# Side-chain changes in a minibinder against a STAS/SEC14 domain protein

The target is a STAS/SEC14 domain-containing protein from Stappiaceae.

Target sequence: MYTILPRSNGPVLGVEISGKVDIEQETELIAKAEEMIEAFDKISILVVLGEHVGISFEAAASDIKWVLTHMKHLHKVGIVADGKLMAALVAIDATFAKMVGIQEKHFDRDEIETAWHWIES

Starting binder: PSKEERIKKIIDQISEIHGKVKEVFAEGRERDGSLSKKEEKELLDYLKEGNRKEIALLKKLEAVKNE

The predicted pose of the binder on its target:
């Protein structure tokens, strides 16, 4: 499940994710992002992950398809999560993101304010 | 096949690899703290290999788009 964070404003979408993200929830988030792209053309997304976050094959496959078809409309993606495994995943993903023109960066949960300042810049 | 069909096929290939890799990572992350050092290395190696395959396909995608 997800919550849109109240600090979201203009071209910046903040989302907190807890538990498993399924295709129905992914579709809702995509619709929100598409509304923002229509309004602002280029957007940034901050994703705050809880400790019990899971993702289905379908949701993950849908995510990357959407990114590949909208990459010119994406500026920054910030991932807020604790753990060495998550930091390593984001570092690996950032190499792909850079090739499609997206800045992707990892932050620990105690760095949330730094993450907001970065995503808003 | 048309340029558009070739583009769609490559996007589908990236999507399939990405979905599998992220699902496996999520399952492994749920076991974080109980994974051995060997299991962590195997998981990270799997992520890196998936990333390598996705990047290779992305390069093909860009080449097709630029025809």
């Amino acid at each position: 499940m997800y919550t849109i964070l109240p600090r979201s404003n203009g071209p910046v979408l903040g989302v907190e994710i807890s538990g498993k993200v399924d295709i129905e929830q992914e579709t809702e988030l995509i619709a929100k992002a598409e509304e923002m792209i229509e309004a602002f053309d280029k957007i940034s997304i901050l994703v705050v992950l809880g400790e019990h976050v899971g993702i289905s094959f379908e949701a993950a496959a849908s995510d990357i398809k959407w990114v590949l078809t909208h990459m010119k409309h994406l500026h920054k993606v910030g991932i807020v999560a604790d753990g060495k495994l998550m930091a390593a995943l984001v570092a690996i993903d950032a190499t792909f993101a850079k090739m499609v023109g997206i800045q992707e960066k990892h932050f620990d949960r105690d760095e949330i304010e730094t993450a907001w300042h970065w995503i808003e810049s | 096949p048309s340029k558009e069909e070739r583009i769609k096929k490559i996007i589908d290939q990236i999507s399939e690899i990405h979905g599998k890799v992220k699902e496996v990572f999520a399952e492994g992350r749920e076991r974080d703290g109980s994974l051995s050092k060997k299991e962590e290395k195997e998981l990270l190696d799997y992520l890196k290999e998936g990333n390598r395959k996705e990047i290779a396909l992305l390069k093909k995608l860009e080449a097709v788009k630029n025809e």

All structures and binding effects here are computed rather than measured, so experiments could disagree.

## 1. Leu58Arg

Binder Leu58, in helix 2, nestles against the target's Phe96, Met99 and Val100. Changing it to arginine is predicted to be strongly deleterious. The mutant cannot be placed reliably on the target, probably because this hydrophobic patch offers nothing to compensate a buried charge. Leu58 stays.

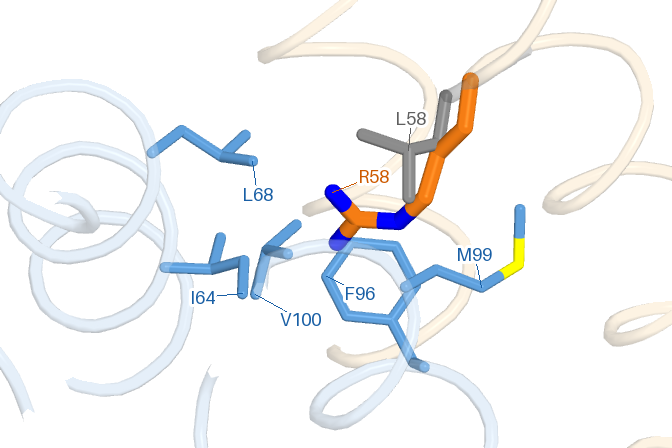
Leu58Arg laid onto the earlier design's pose, with the old side chain gray, the new one orange, and target Ile64, Leu68, Phe96, Met99 and Val100 blue. In every panel, a dashed line is a polar contact in that particular model; only those that persist from model to model count as bonds in the text.

## 2. Lys22Met

In binder helix 1, Lys22 touches target Ala60 and Leu89 and forms a salt bridge with Asp93. With methionine, predicted affinity increases, making this the best design so far. Met22 keeps both nonpolar contacts, suggesting that an uncharged chain here is worth more than the salt bridge. Elsewhere, binder Ile14, Glu30 and Ile55 gain contacts, while Asn51 loses a hydrogen bond to target Thr95.

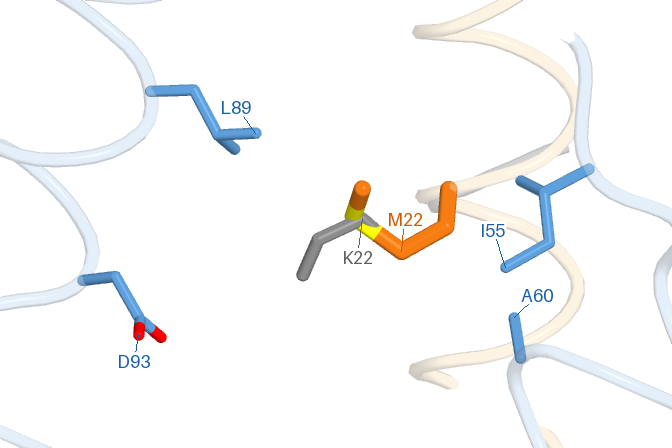
Lys22Met with target Ile55, Ala60, Leu89 and Asp93.

## 3. Phe25Met

The ring of binder Phe25, in helix 1, lies against target Leu85, Met86 and Leu89. Computed binding goes down sharply with methionine, so the ring is retained. Met25 misses Leu85, and binder Leu47 loses target Ile92. A thin, flexible chain seems unable to cover this surface as the broad ring does.

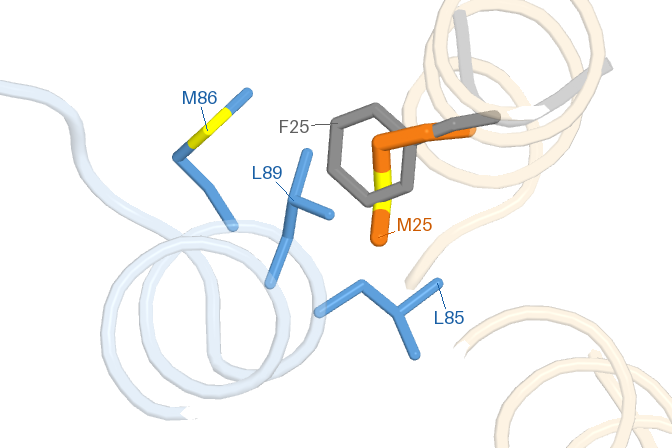
Phe25Met with target Leu85, Met86 and Leu89.

## 4. Glu54Trp

This mutant puts tryptophan in place of binder Glu54, which rests on target Phe96 from helix 2. The change is predicted to be very harmful and is dropped. No dependable bound arrangement emerges, so contacts cannot explain the result, though the bulky indole may simply lack room.

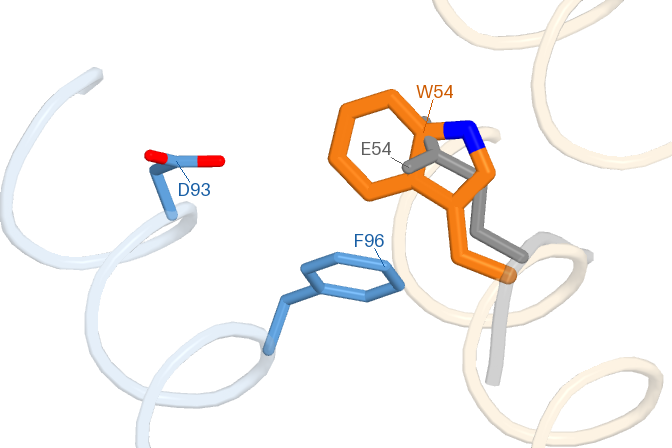
Glu54Trp with target Asp93 and Phe96.

## 5. Ile11Glu

Binder Ile11, early in helix 1, contacts target Lys65 and Leu68. Predicted affinity decreases greatly with glutamate, and isoleucine stays. Glu11 still touches Leu68 but loses Lys65 instead of pairing with its charge. The position probably needs nonpolar surface, and a regained hydrogen bond from binder Asn51 to target Thr95 does not make up the loss.

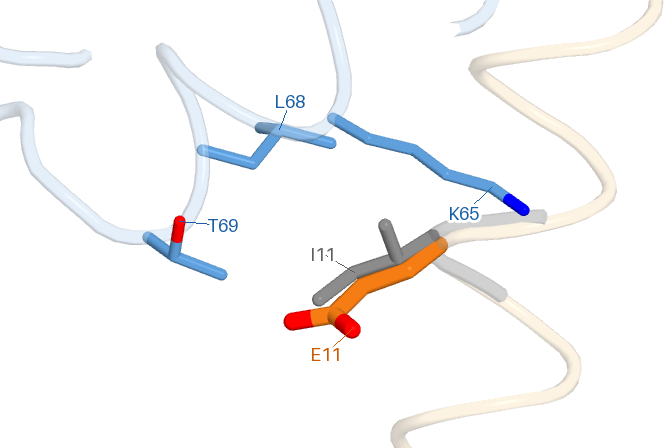
Ile11Glu with target Lys65, Leu68 and Thr69.

## 6. Glu40Leu

Glu40, in binder helix 2, leans on target Leu85. Leucine here is predicted to be neutral and is not carried forward. It touches the same residue, while binder Ile55 loses target Met99. Extra hydrophobicity apparently adds little to what glutamate's methylene groups already supply.

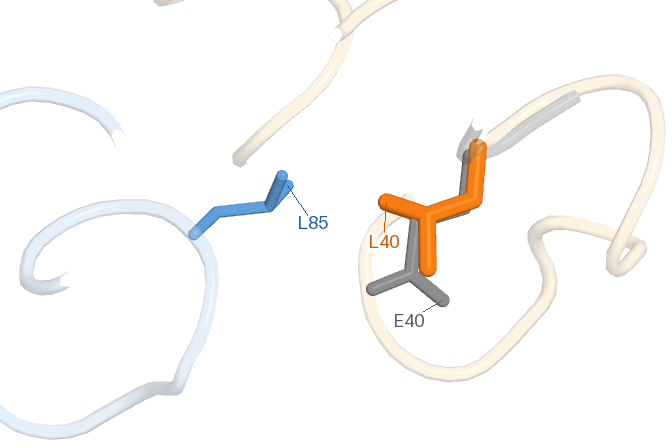
Glu40Leu beside target Leu85.

## 7. Met22Val

Binder Met22 spans target Ala60 and Leu89. Shortening it to valine is predicted to be highly deleterious, so methionine remains. Val22 reaches only Ala60, and binder Glu23 and Glu30 lose their hold on target Phe57 and His52, respectively. Lysine and methionine both reach Leu89, which suggests that length matters here along with nonpolar character.

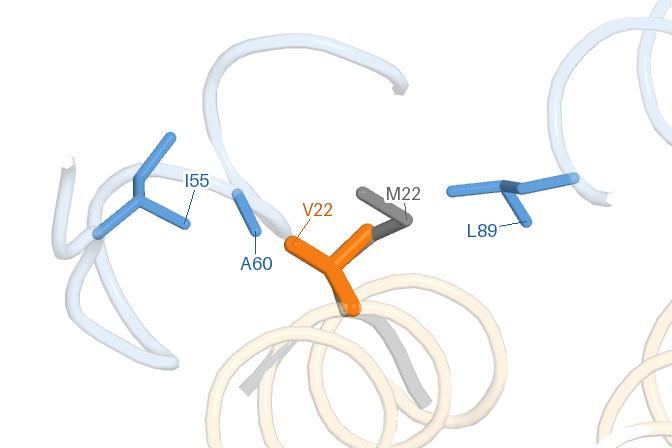
Met22Val with target Ile55, Ala60 and Leu89.

## 8. Asp32Glu

Binder Asp32, late in helix 1, touches target Leu85. Computed binding goes up with glutamate, and Lys22Met/Asp32Glu becomes the best design so far. Glu32 contacts target Gly83 and Leu85 and hydrogen bonds to the backbone of Lys84 and Leu85. The extra methylene likely brings the carboxylate to the start of a target helix, where exposed amide groups welcome a negative charge.

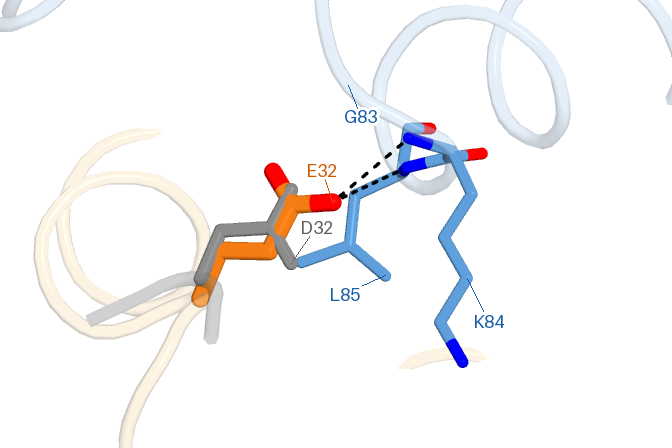
Asp32Glu with target Gly83, Lys84 and Leu85.

## 9. Glu32Lys

Lysine reverses the charge of binder Glu32, which touches target Gly83 and bonds to the backbone of Lys84 and Leu85. Predicted affinity decreases steeply, so glutamate is kept. Lys32 only grazes Gly83 and Leu85, and binder Glu40 loses its salt bridge to target Lys84. The likely problem is that lysine cannot accept those backbone hydrogen bonds and brings positive charge near another lysine.

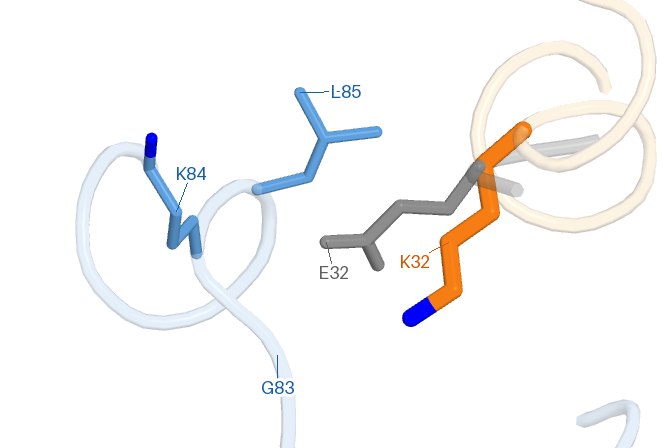
Glu32Lys with target Gly83, Lys84 and Leu85.

## 10. Arg29His

From helix 1, binder Arg29 lies along target Met86 and hydrogen bonds to the backbone of Gly50 and Asp82. Histidine is predicted to be harmful and is not adopted. It keeps the Met86 contact but appears too short for the backbone bonds. Binder Glu32 also loses its bond to target Leu85.

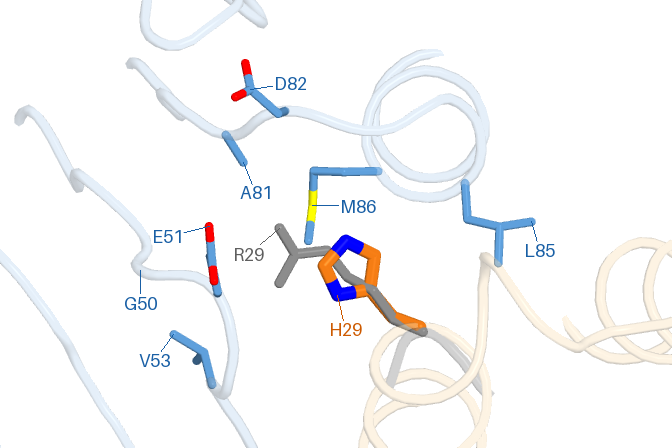
Arg29His with nearby target residues, including Gly50, Asp82, Leu85 and Met86.

## 11. Lys20Met

The binder's Lys20, in helix 1, sits against target Phe57. Computed binding is about unchanged with methionine, and lysine stays. Met20 meets the same ring, so either long chain seems adequate, with the charge contributing little.

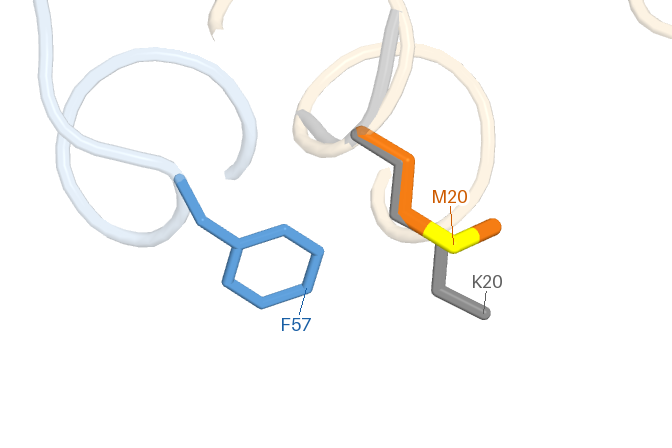
Lys20Met beside target Phe57.

## 12. Ile55Val

The binder's Ile55, in helix 2, contacts target Thr95, Phe96 and Met99. Trimming it to valine is predicted to be harmless, though it does not displace the best design so far. Val55 preserves all these contacts, suggesting that isoleucine's extra carbon is dispensable.

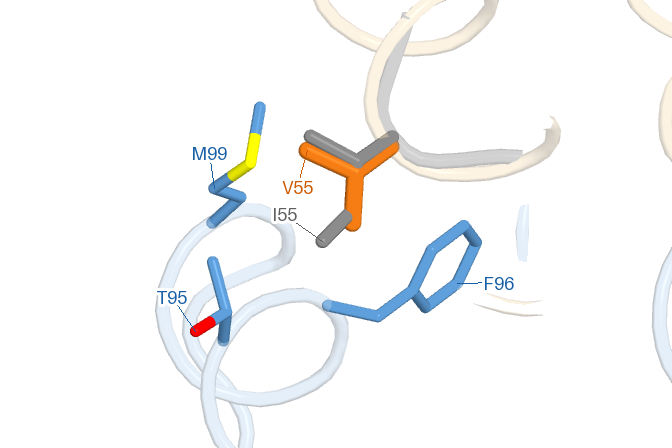
Ile55Val with target Thr95, Phe96 and Met99.

## 13. Asn51Gly

Binder Asn51, in helix 2, touches target Ile92 and hydrogen bonds to its backbone. With glycine, predicted affinity decreases, so asparagine remains. Gly51 hardly reaches Ile92, the bond disappears, and binder Leu47 also loses Ile92. The missing polar anchor is a plausible cause, and glycine may loosen the helix too.

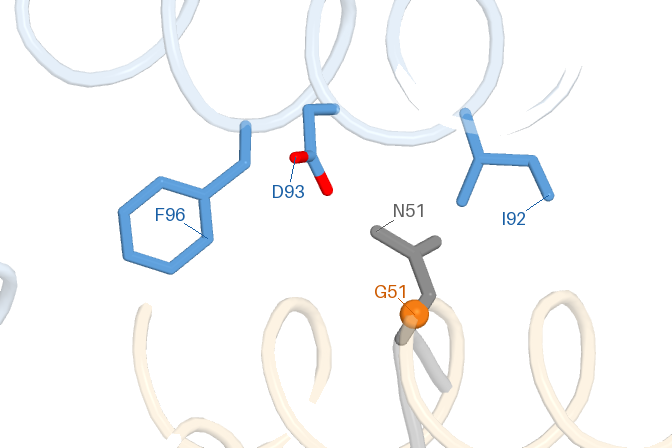
Asn51Gly with target Ile92, Asp93 and Phe96.

## 14. Arg29Gln

Glutamine replaces binder Arg29, the partner of target Met86 and of the Gly50 and Asp82 backbone. This change is predicted to be deleterious and is discarded. Gln29 merely brushes target Val53, Leu85 and Met86, and binder Glu23 and Glu30 lose hydrogen bonds as well. Like histidine, glutamine can donate hydrogen bonds but probably lacks arginine's reach.

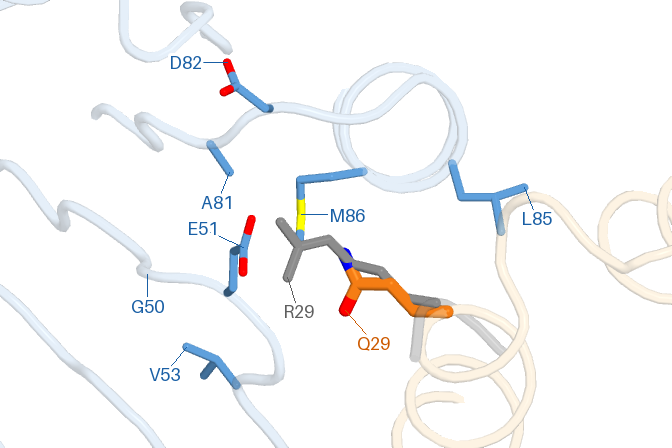
Arg29Gln with nearby target residues, including Gly50, Val53, Asp82, Leu85 and Met86.

## 15. Ser15Ala

Ser15, in binder helix 1, fits against target Ala61 and Lys65. Alanine leaves predicted affinity essentially level and is not taken forward. It has the same neighbors, which implies that the hydroxyl does little at this interface.

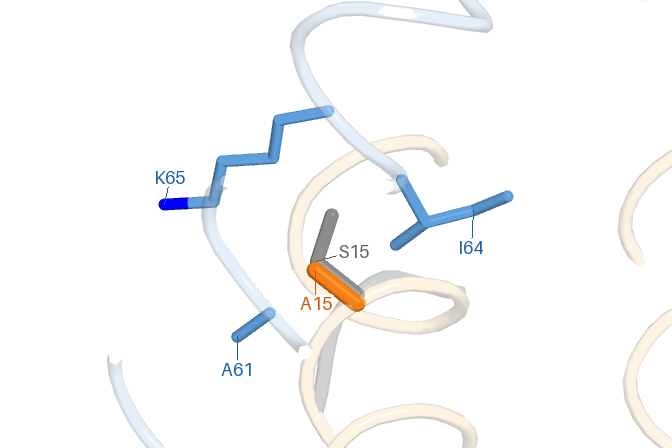
Ser15Ala with target Ala61, Ile64 and Lys65.

## 16. Leu47Val

Binder Leu47, in helix 2, meets target Leu89 and Ile92. The smaller valine is predicted to be helpful and joins the best design so far. Val47 touches only Ile92, but binder Leu44 now engages target Leu85 and Ala88. Removing some bulk may let the neighboring helical turn settle closer to the target.

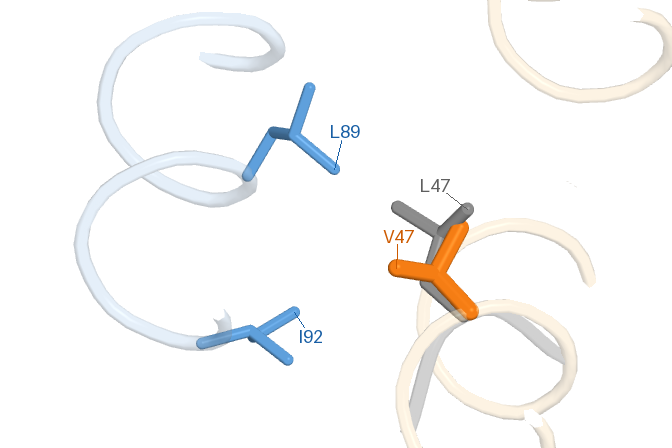
Leu47Val with target Leu89 and Ile92.

## 17. Lys59Glu

Late in helix 2, binder Lys59 rests on target Met99. Reversing its charge is predicted to be neutral, and lysine is retained. Glu59 makes only a glancing contact with Met99, so this position seems peripheral.

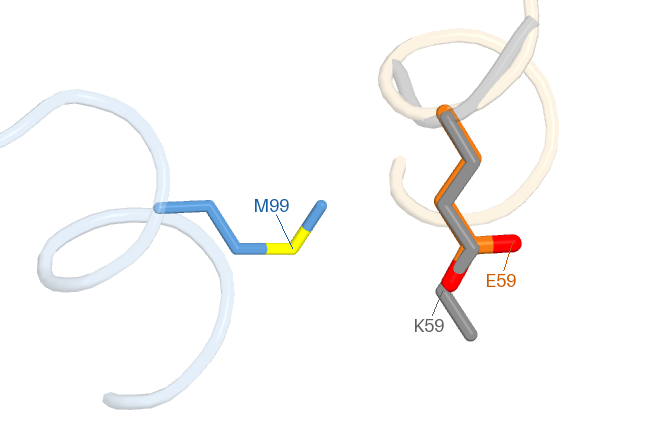
Lys59Glu beside target Met99.

## 18. Phe25Ile

This mutant swaps binder Phe25, which covers target Leu85, Met86 and Leu89, for branched isoleucine. Computed binding goes down substantially, and phenylalanine stays. Ile25 holds only Leu89; binder Leu44 and Val47 gain contact with that residue while Met22 loses it. As with methionine, hydrophobicity alone appears unable to replace the ring's size and shape.

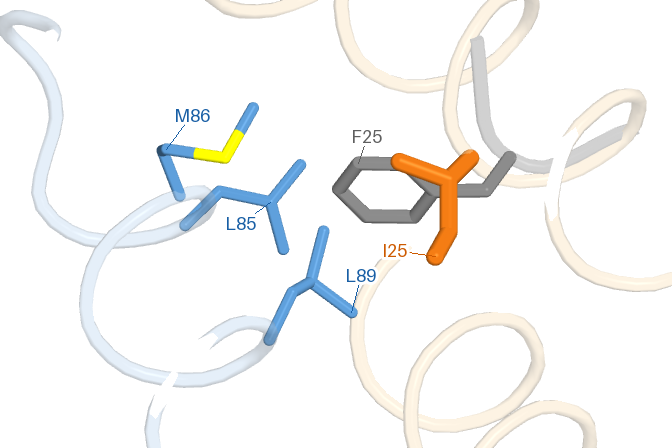
Phe25Ile with target Leu85, Met86 and Leu89.

## 19. Asn51Leu

Leucine is close in size to binder Asn51, which contacts target Ile92 and bonds to its backbone. The swap is predicted to be severely harmful and is not kept. Leu51 touches Ile92 and Phe96 but cannot form the bond, and binder Ile14 and Ile55 lose target Phe96 and Thr95, respectively. Together with the glycine result, this points to the hydrogen bond mattering, with leucine perhaps also disturbing its neighbors.

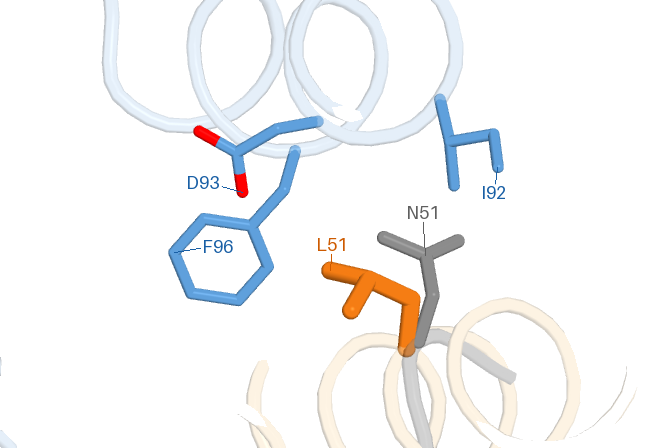
Asn51Leu with target Ile92, Asp93 and Phe96.

## What this target wants from a binder

The best design overall is Lys22Met/Asp32Glu/Leu47Val, with a confidently modelled interface and far better predicted binding than the start.

Final sequence: PSKEERIKKIIDQISEIHGKVMEVFAEGREREGSLSKKEEKELLDYVKEGNRKEIALLKKLEAVKNE

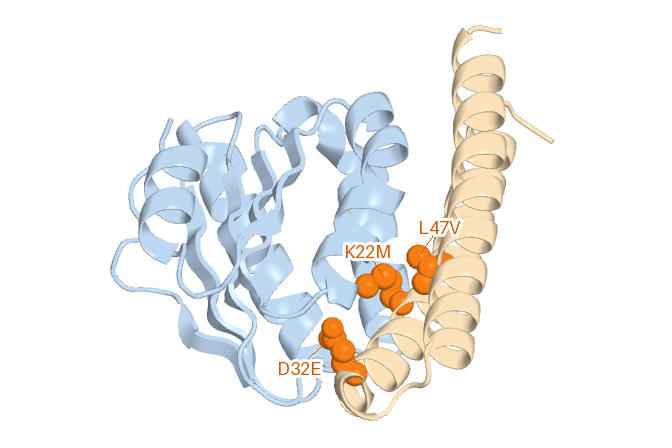
The whole final complex, with the target pale blue, the binder pale orange, and the Lys22Met/Asp32Glu/Leu47Val side chains as orange spheres.

The predictions favor well-fitted nonpolar side chains along the target's helical surface from Leu85 to Val100. On the binder, that means an aromatic ring at 25, a long uncharged chain at 22, a compact valine at 47 and leucine at 58. Position 11, near target Lys65, also fares much better with isoleucine than with an acid.

They also favor polar side chains that reach the target's backbone: binder Arg29 to target Asp82, Glu32 to target Lys84 and Leu85, and Asn51 to target Ile92. Every mutant that removes one of these side chains lowers computed binding.

Binder positions 15, 20, 40, 55 and 59 each tolerate the one alternative tried, without predicted gain. The changes to avoid, by these predictions, are charges at 11 or 58, a positive charge at 32, shorter side chains at 22 or 29, loss of the ring at 25 or the amide at 51, and tryptophan's bulk at 54.